# Variants of an antibody Fv against an Acidilobus DUF2283 protein

The starting design was an antibody Fv that sat with its VH loops against the strands and adjoining loops of a DUF2283 domain-containing protein from Acidilobus. All structures and outcomes described here were computed predictions, untested by experiment.

Target sequence: MQGAGEGYPRKLVIGDINNMWIEYDKQSDTLYIGFSDKEAEESFMLDDGTIVNVSGDELISIVIQNASSRLNL

Starting design: VH: QVQLVQSGAEVKKPGASVKVSCKAFGYIFITNSIHWVRQAPGQGLEWVGWIDPLNGVTKYAQKFQGRVTMTRDTSISTAYMELSRLRSDDTAVYYCARDKRNRGFHAFDVWGQGTMVTVSS VL: DIQMTQSPSSVSASVGDRVTIACRASQDIDSYLNWYQQRPGKAPQLLIYAASKLYSGVPSRFSGSGSGTDFTLTINSLQPEDFATYYCQQTYDSSLTFGGGTKLEIK

Computed backbone of the complex, before any changes:
Amino acid sequence: MQGAGEGYPRKLVIGDINNMWIEYDKQSDTLYIGFSDKEAEESFMLDDGTIVNVSGDELISIVIQNASSRLNL
Amino acid sequence: QVQLVQSGAEVKKPGASVKVSCKAFGYIFITNSIHWVRQAPGQGLEWVGWIDPLNGVTKYAQKFQGRVTMTRDTSISTAYMELSRLRSDDTAVYYCARDKRNRGFHAFDVWGQGTMVTVSS
Amino acid sequence: DIQMTQSPSSVSASVGDRVTIACRASQDIDSYLNWYQQRPGKAPQLLIYAASKLYSGVPSRFSGSGSGTDFTLTINSLQPEDFATYYCQQTYDSSLTFGGGTKLEIK
Repeated sequence: MQGAGEGYPRKLVIGDINNMWIEYDKQSDTLYIGFSDKEAEESFMLDDGTIVNVSGDELISIVIQNASSRLNL
Repeated sequence: QVQLVQSGAEVKKPGASVKVSCKAFGYIFITNSIHWVRQAPGQGLEWVGWIDPLNGVTKYAQKFQGRVTMTRDTSISTAYMELSRLRSDDTAVYYCARDKRNRGFHAFDVWGQGTMVTVSS
Repeated sequence: DIQMTQSPSSVSASVGDRVTIACRASQDIDSYLNWYQQRPGKAPQLLIYAASKLYSGVPSRFSGSGSGTDFTLTINSLQPEDFATYYCQQTYDSSLTFGGGTKLEIK
């Protein structure tokens, strides 16, 4: 039964890769990876505490908490 | 649209405390830092401190260290600033502002309407 | 703290004029400087970020320039709504500071 119970994977689009930026906040130990300056419409927390911010299908930002221990910084 | 709405004006006596609220509308509260800025009558802008609503981490201007506490309640998208041991020179309008990150640059793109705090005997 | 010095403290001008406002930092702040407009009785509003980048919805008659320690806000062809107080702000240091303000008054 092809298609029954099968969802389409959500794909996220980066609107302009040249807008990408990275910022590390040492005080909160949080890494921000920005892809757009649009307002995020949805926010998802992953199992590891990473936050993904989106607007429709567009990726707005990724936030990595406790970044120093997780990324060996 | 994106908006910060603050609690109403307060009149306090010296030695008291005041707690000002700042409720966010139209964006995801945890995505941006909230800063507090005050302005005494006829004077310029003075940064008080900030809070990251995601994790509750704060930083205060040295002048306010030990007298100011910034908190938030993410369930109601609200930031708070409490200033204790008030004196007459704390009389000011207190603003909250959203800090929008843009390629590592920070700017206050949305401001609350301000809360007048008057400290008088 | 990084001290931000604005000049002049006030300026009188007419509709249609070109005005420049200066801001100087006590140390090199790269391009980490913002400009805000505050109309009487209102909260400040962002005009320019990163020294020269125009915030969304801000009229193109506003422009910013400079880097390091010396910065300028320019308003071309003043409009009646431009009579306000203007503040610079550094974001280079985690202890943010504002300039003292420049009041732009109608002549």

Numbering is sequential along each chain. Binder residues are marked VH or VL, and unmarked residues belong to the target.

In CDR-H3, VH Arg101 lay against the target's Trp21 and Tyr32 and formed a salt bridge with Glu23, while VH Arg98 and VH Lys100 paired with Glu39. In CDR-H1, VH Ile28 rested along Ala40 to Ser43. In CDR-H2, VH Asp52 hydrogen-bonded to Tyr32, and VH Leu54 met Ile51 and Gln65. Each round mutated the incumbent, meaning the best design up to that point.

Round 1. Relative to the starting design, VH Y27R with G104M made the predicted interaction far weaker. VH Tyr27 had grazed Glu39, and VH Gly104 had lain just beside Trp21 and Glu23. The variant could not be placed reliably, so its contacts were unknown. Methionine may have crowded CDR-H3, but neither mutation was tested alone.

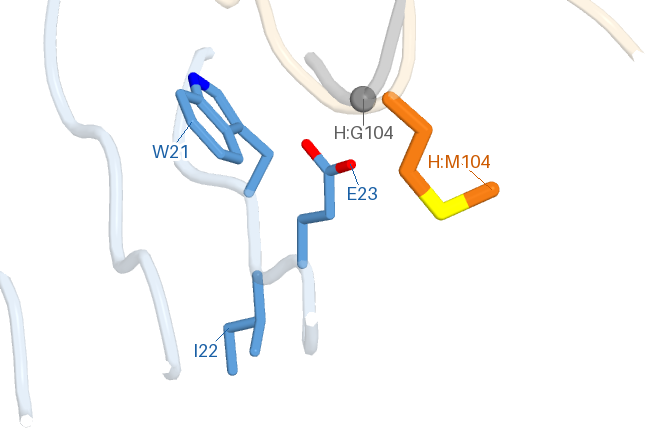
VH G104M beside target Trp21, Ile22 and Glu23, with the old side chain in gray, the new one in orange and target residues in blue. Dashes in these pictures mark polar contacts in a single prediction; only those that persist from model to model count as bonds in the text.

Round 2. The VH T58H variant's predicted affinity was about the same as the incumbent's. Threonine had only brushed Gln27, and histidine made no lasting contact, suggesting that this CDR-H2 side chain contributed little. The starting design was retained.

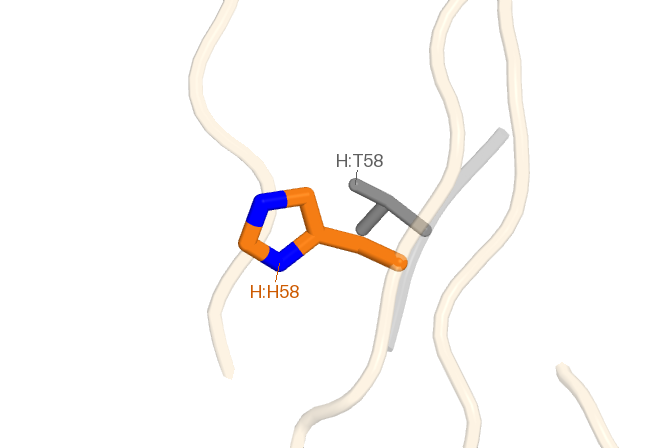
VH T58H, with no target residue near enough to be drawn.

Round 3. In the variant combining VH I30Q, L54I, K100R and R101L, modelled binding was impaired. No dependable pose emerged. Leucine could not reproduce the salt bridge from VH Arg101 to Glu23, a plausible cost, although the other mutations also altered residues facing Ser43, Ile51 and Glu39.

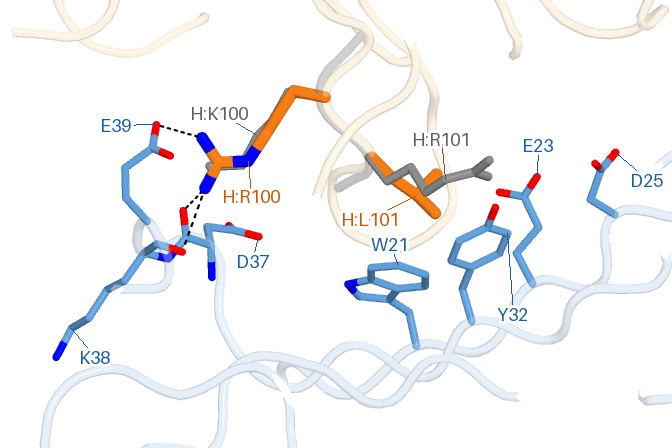
VH R101L and K100R with target Trp21, Glu23, Tyr32, Asp37 and Glu39.

Round 4. VH I28K with T58N made the predicted interaction weaker than the incumbent's. VH Lys28 lay against Glu41 and Glu42 without forming a salt bridge, and lacked isoleucine's contacts with Ala40 and Ser43. The backbone of VH Asn58 hydrogen-bonded to Gln27. The lost packing may have outweighed that bond and any attraction to the glutamates.

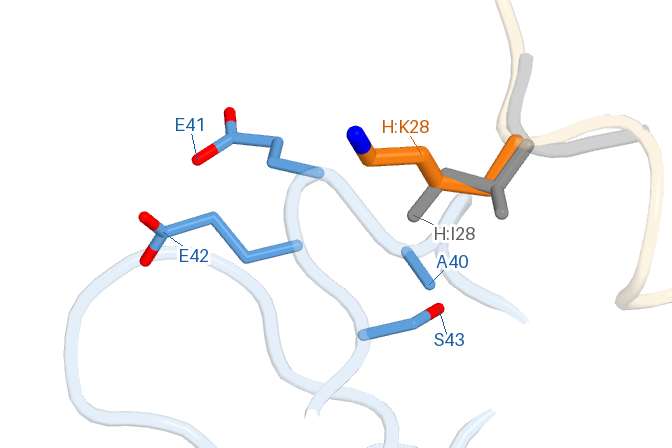
VH I28K alongside target Ala40, Glu41, Glu42 and Ser43.

Round 5. With VH V57T and R103G, computed affinity was higher than the incumbent's. VH Thr57 kept valine's contacts with Gln27 and Ser28 while bringing a hydroxyl to that polar loop. VH Gly103 gave up arginine's contacts with Asn19 and Trp21 and hydrogen-bonded to Asp37 through its backbone, perhaps helped by glycine's flexibility. VH Arg101 gained packing against Glu23, whereas VH Leu54 left Gln65 and VH Lys100 lost its salt bridge. Both mutations were carried forward, their separate contributions unresolved.

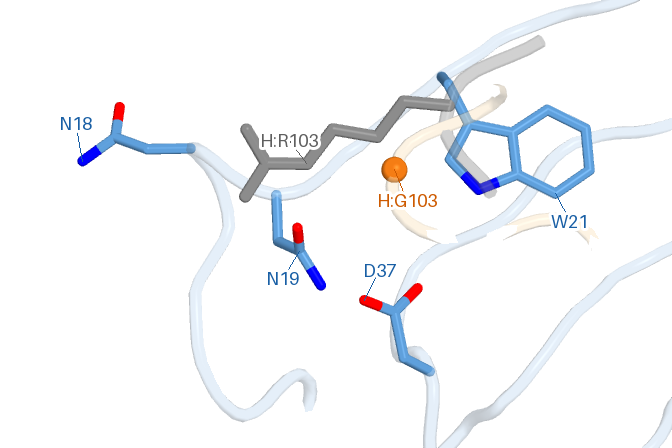
VH R103G with target Asn18, Asn19, Trp21 and Asp37.

Round 6. For VH T31N, D52L, N102I and F108L together, predicted binding was improved. VH Asn31 hydrogen-bonded to Asn53, which threonine had only grazed. VH Leu52 lost aspartate's hydrogen bond and sat lightly against Ser28 and Tyr32, but removing a negative charge near Asp25 may have compensated. VH Ile102 remained marginal at Asp37, and VH Leu108 stayed off the target. Elsewhere, VH Trp50 met Gln27, VH Leu54 returned to Gln65, and VH Lys100 again paired with Glu39. All four mutations entered the incumbent.

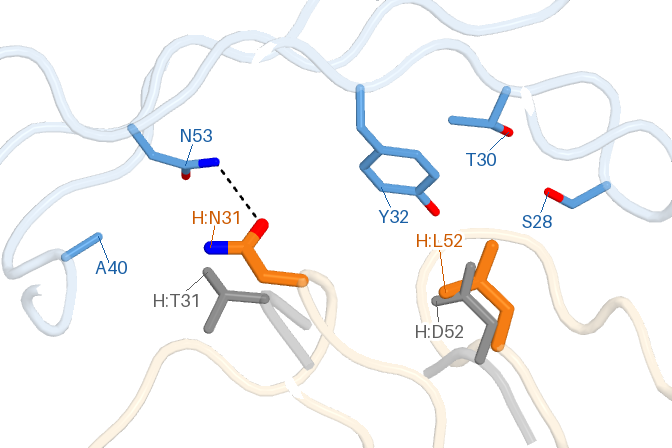
VH T31N and D52L with target Ser28, Thr30, Tyr32 and Asn53.

Round 7. Relative to the new incumbent, VH N55F with G104Y made the modelled interaction far weaker. VH Asn55 had skirted Ser28, Thr30 and Gln65, and VH Gly104 had just reached Trp21. Aromatic rings may have been too bulky for either site, but the variant's placement was too uncertain to show this.

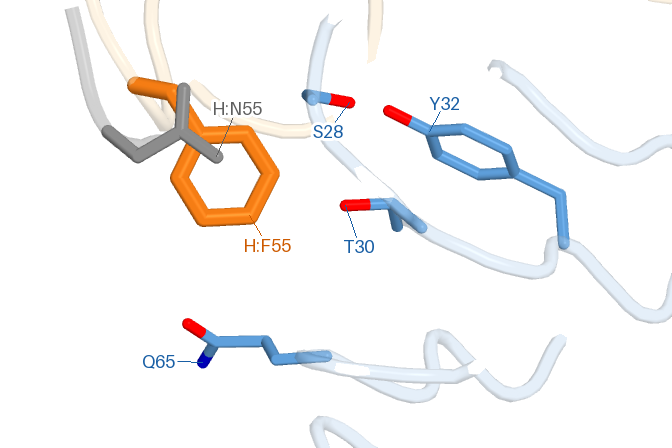
VH N55F near target Ser28, Thr30, Tyr32 and Gln65.

Round 8. The expected affinity of the VH I30P, L52I, N55D and R101K variant was far lower than the incumbent's. VH Lys101 still lay against Trp21 and Tyr32 and touched Glu23, but arginine's salt bridge was gone. VH Pro30 lost a faint contact with Ile51, while VH Ile52 and VH Asp55 stayed peripheral. Lysine may have lacked the reach and geometry of the guanidinium group, though proline could also have strained CDR-H1.

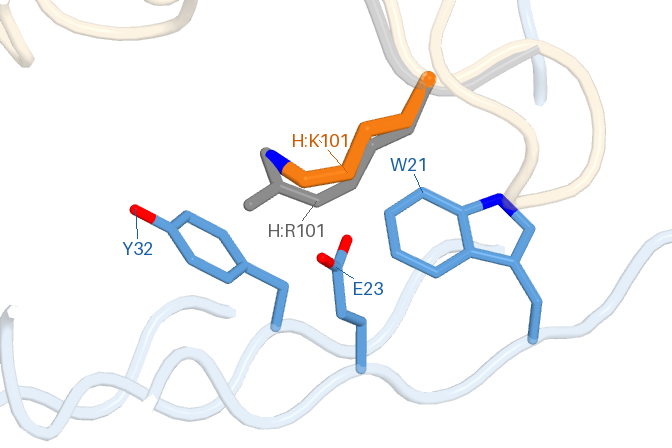
VH R101K with target Trp21, Glu23 and Tyr32.

Round 9. With VH N31T alone, predicted binding was improved. The restored threonine kept the hydrogen bond to Asn53 and added packing against Ile51 and Val63. Its hydroxyl and methyl groups apparently suited a strand surface where polar and aliphatic side chains lay together. This variant became the incumbent.

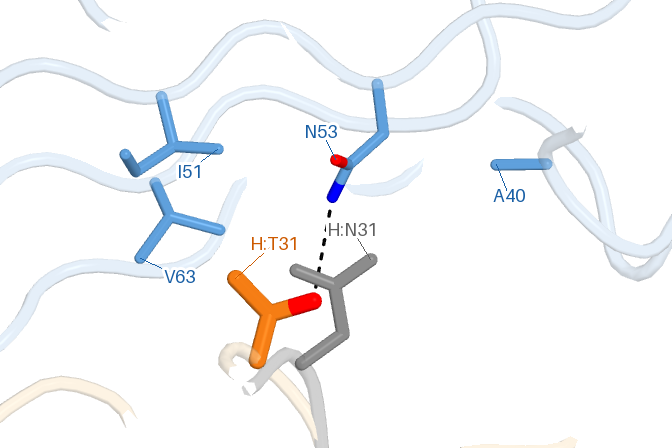
VH N31T with target Ile51, Asn53 and Val63.

Round 10. Together, VH T31N, S33Y, L52D and T57V made the computed interaction far weaker. VH Asn31 still bonded to Asn53 but no longer reached Ile51 or Val63, and VH Val57 kept Ser28 but lost Gln27. New hydrogen bonds, from VH Tyr33 to Asp25 and from VH Asp52 to Tyr32, evidently did not compensate. Only VH T31N had been isolated as a cost, through its reverse in round 9.

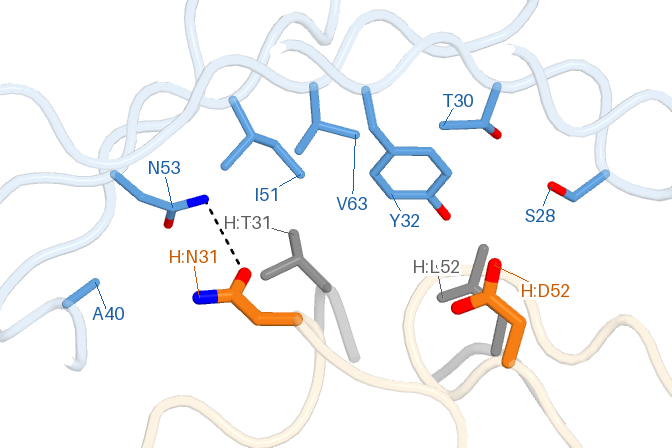
VH T31N and L52D with target Tyr32, Ile51, Asn53 and Val63.

Round 11. The VH T31Y variant's predicted affinity was far lower than the incumbent's. Tyrosine lay against Ser43, Ile51 and Asn53 and hydrogen-bonded to Ser43, but forfeited threonine's bond to Asn53 and its contact with Val63. VH Lys100 also stopped packing against Asp37. The ring was probably too large to sit as threonine had.

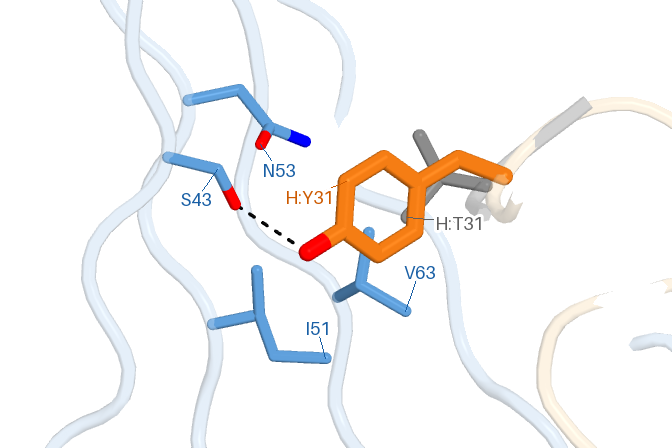
VH T31Y with target Ser43, Ile51, Asn53 and Val63.

Round 12. In the VH I28V and L52D variant, modelled binding was severely impaired. The shorter VH Val28 touched Glu41 in place of Ser43. VH Asp52 hydrogen-bonded to Tyr32 but, unlike leucine, placed a negative charge close to Asp25. VH Thr31 also lost its hold on Ile51, Asn53 and Val63. Charge repulsion, a shift in CDR-H1 or both could have been responsible.

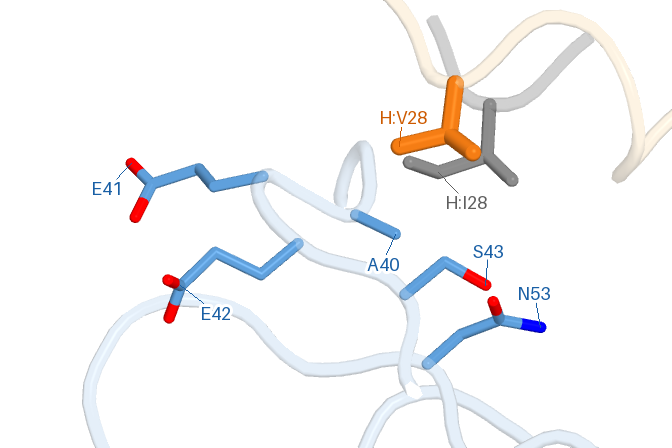
VH I28V with target Ala40 to Ser43 and Asn53.

Round 13. Relative to the incumbent, VH G104I made the predicted interaction weaker. Isoleucine, like glycine, only brushed Trp21, and VH Lys100 lost its packing against Asp37. Taken with the methionine and tyrosine variants, this single mutation suggested that CDR-H3 needed glycine's small size or backbone freedom here.

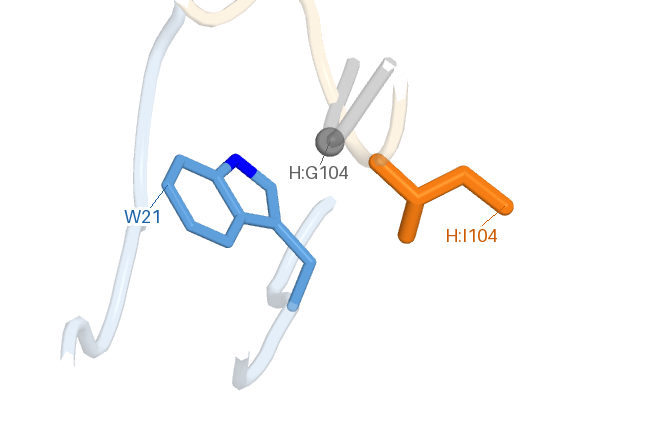
VH G104I beside target Trp21.

Round 14. With VH T31M, computed affinity was lower than the incumbent's. Methionine rested against Ile51 and Asn53, but made no hydrogen bond and missed Val63. Hydrophobic contact alone therefore seemed unable to replace what the short, branched, hydroxyl-bearing threonine had provided.

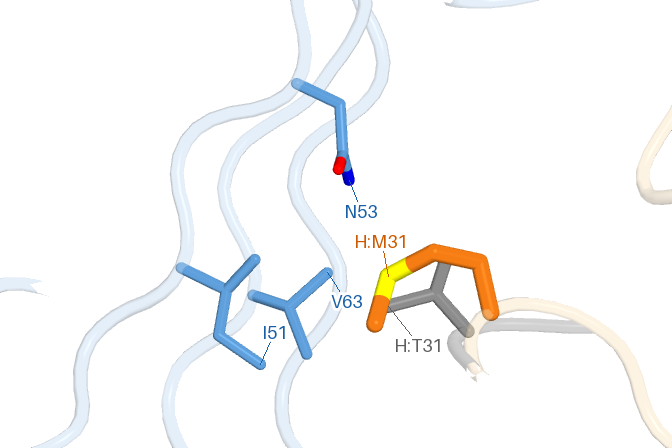
VH T31M with target Ile51, Asn53 and Val63.

Round 15. For VH L52I, K100W, I102H and G103S together, predicted binding was severely impaired. The variant had no trustworthy pose. In the incumbent, VH Lys100 had bonded to the backbone of Asp37 and paired with Glu39, and the VH Gly103 backbone had also bonded to Asp37. Tryptophan removed a positive charge facing this acidic loop, and serine may have restricted CDR-H3. The other two mutations replaced residues with only slight contacts, but could not be excluded as causes.

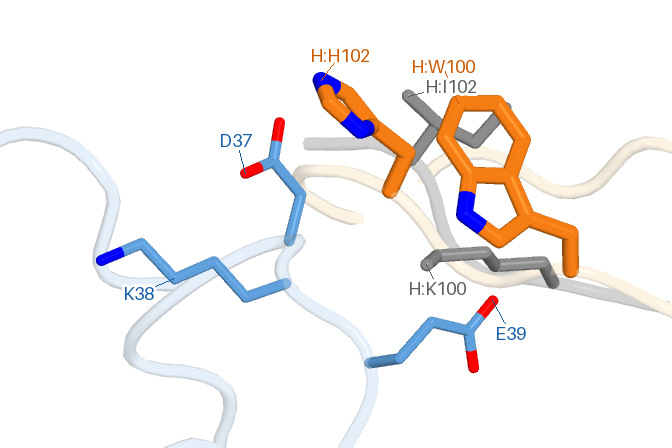
VH K100W and I102H with target Asp37, Lys38 and Glu39.

Round 16. VH L52F with L54I made the modelled interaction far weaker than the incumbent's. VH Phe52 pressed against Ser28, which leucine had only grazed, and VH Ile54 retained Ile51 and Gln65. These local contacts did not explain the drop. However, VH Thr31 lost its hydrogen bond to Asn53 and VH Lys100 its packing against Asp37, suggesting that the altered shapes had shifted neighbouring loops.

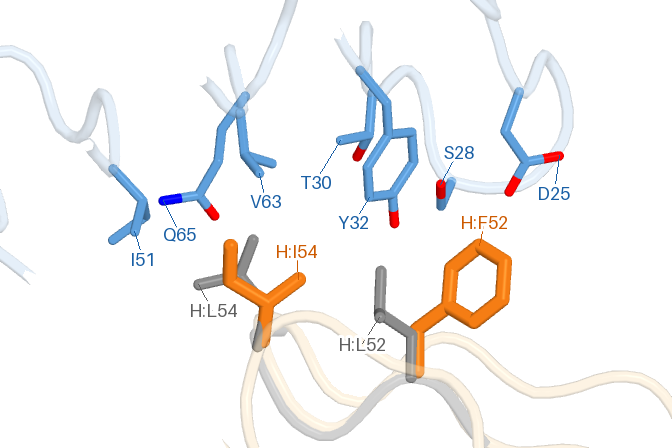
VH L54I and L52F with target Ser28, Tyr32, Ile51 and Gln65.

Round 17. The expected affinity of the VH S33H and VL S52D variant was lower than the incumbent's. Neither serine had made a lasting target contact. VH His33 gained a hydrogen bond to Asp25, while VL Asp52 stayed off the target. VH Thr57 and the VH Thr58 backbone lost their contacts with Gln27, and VH Lys100 its packing against Asp37, so accommodating histidine may have cost more than its bond returned.

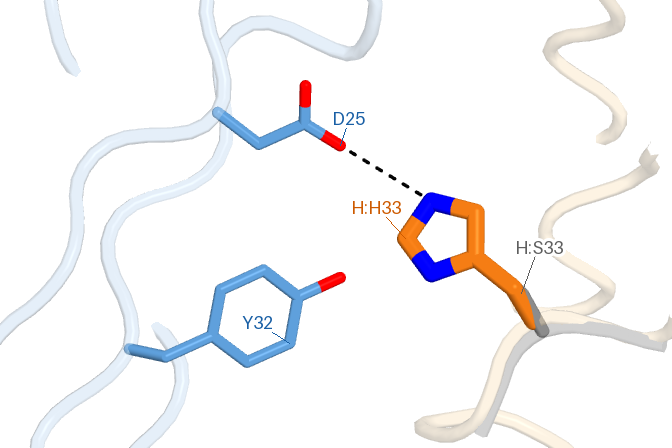
VH S33H with target Asp25 and Tyr32.

Round 18. With VH L52I, L54T, N55S and T57Y, predicted binding was severely impaired. The smaller VH Thr54 kept Ile51 but lost Gln65, VH Tyr57 retained Gln27 and Ser28, and VH Ile52 and VH Ser55 made only glancing contacts. VH Ile28 gained Glu41, but VH Val2 left Glu39, and VH Thr31 lost its Ile51 packing and Asn53 bond. Remodelling CDR-H2 thus appeared to disturb CDR-H1 as well.

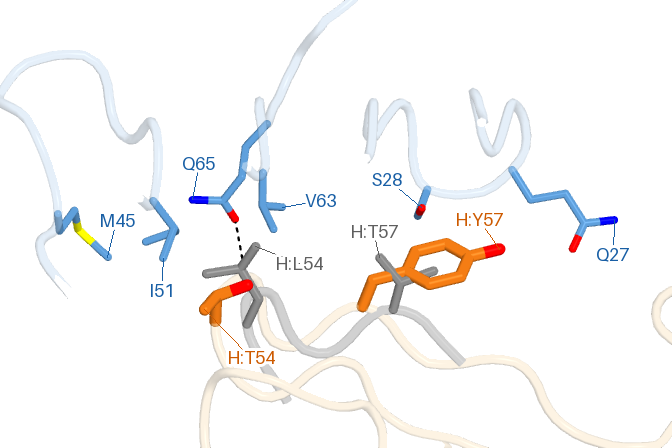
VH L54T and T57Y with target Gln27, Ser28, Ile51 and Gln65.

The best design overall was the round 9 variant, which differed from the start by VH D52L, V57T, N102I, R103G and F108L. It was predicted to bind far better than the starting design, and its interface was modelled with confidence.

Final design: VH: QVQLVQSGAEVKKPGASVKVSCKAFGYIFITNSIHWVRQAPGQGLEWVGWILPLNGTTKYAQKFQGRVTMTRDTSISTAYMELSRLRSDDTAVYYCARDKRIGGFHALDVWGQGTMVTVSS VL: DIQMTQSPSSVSASVGDRVTIACRASQDIDSYLNWYQQRPGKAPQLLIYAASKLYSGVPSRFSGSGSGTDFTLTINSLQPEDFATYYCQQTYDSSLTFGGGTKLEIK

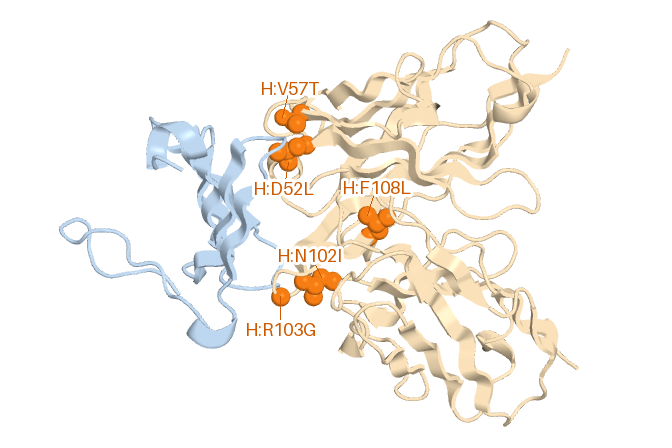
The whole final complex, with the target in pale blue, the binder in pale orange and the side chains that differ from the start as orange spheres.

Against this target, the predictions favored a CDR-H3 that met acidic residues with positive charge: VH Arg98 and VH Lys100 at Glu39, and VH Arg101 at Glu23, where it also lay against Trp21 and Tyr32 and was joined by VH His106. Glycine was preferred at VH position 104 and, on less direct evidence, at VH position 103. The clearest preference was for VH Thr31, which combined a hydrogen bond to Asn53 with packing against Ile51 and Val63, and outperformed asparagine, methionine and tyrosine. Combined mutations pointed to aliphatic side chains at VH Ile28, VH Leu52 and VH Leu54, and to the small, polar VH Thr57 beside Gln27 and Ser28.

The predictions disfavored larger residues at VH positions 31 and 104, as well as variants that put a negative charge near Asp25 or replaced VH Lys100 or VH Arg101. Variants that gained a hydrogen bond from VH position 33 while losing established contacts also fared worse, so the favored binder kept all three VH loops seated together.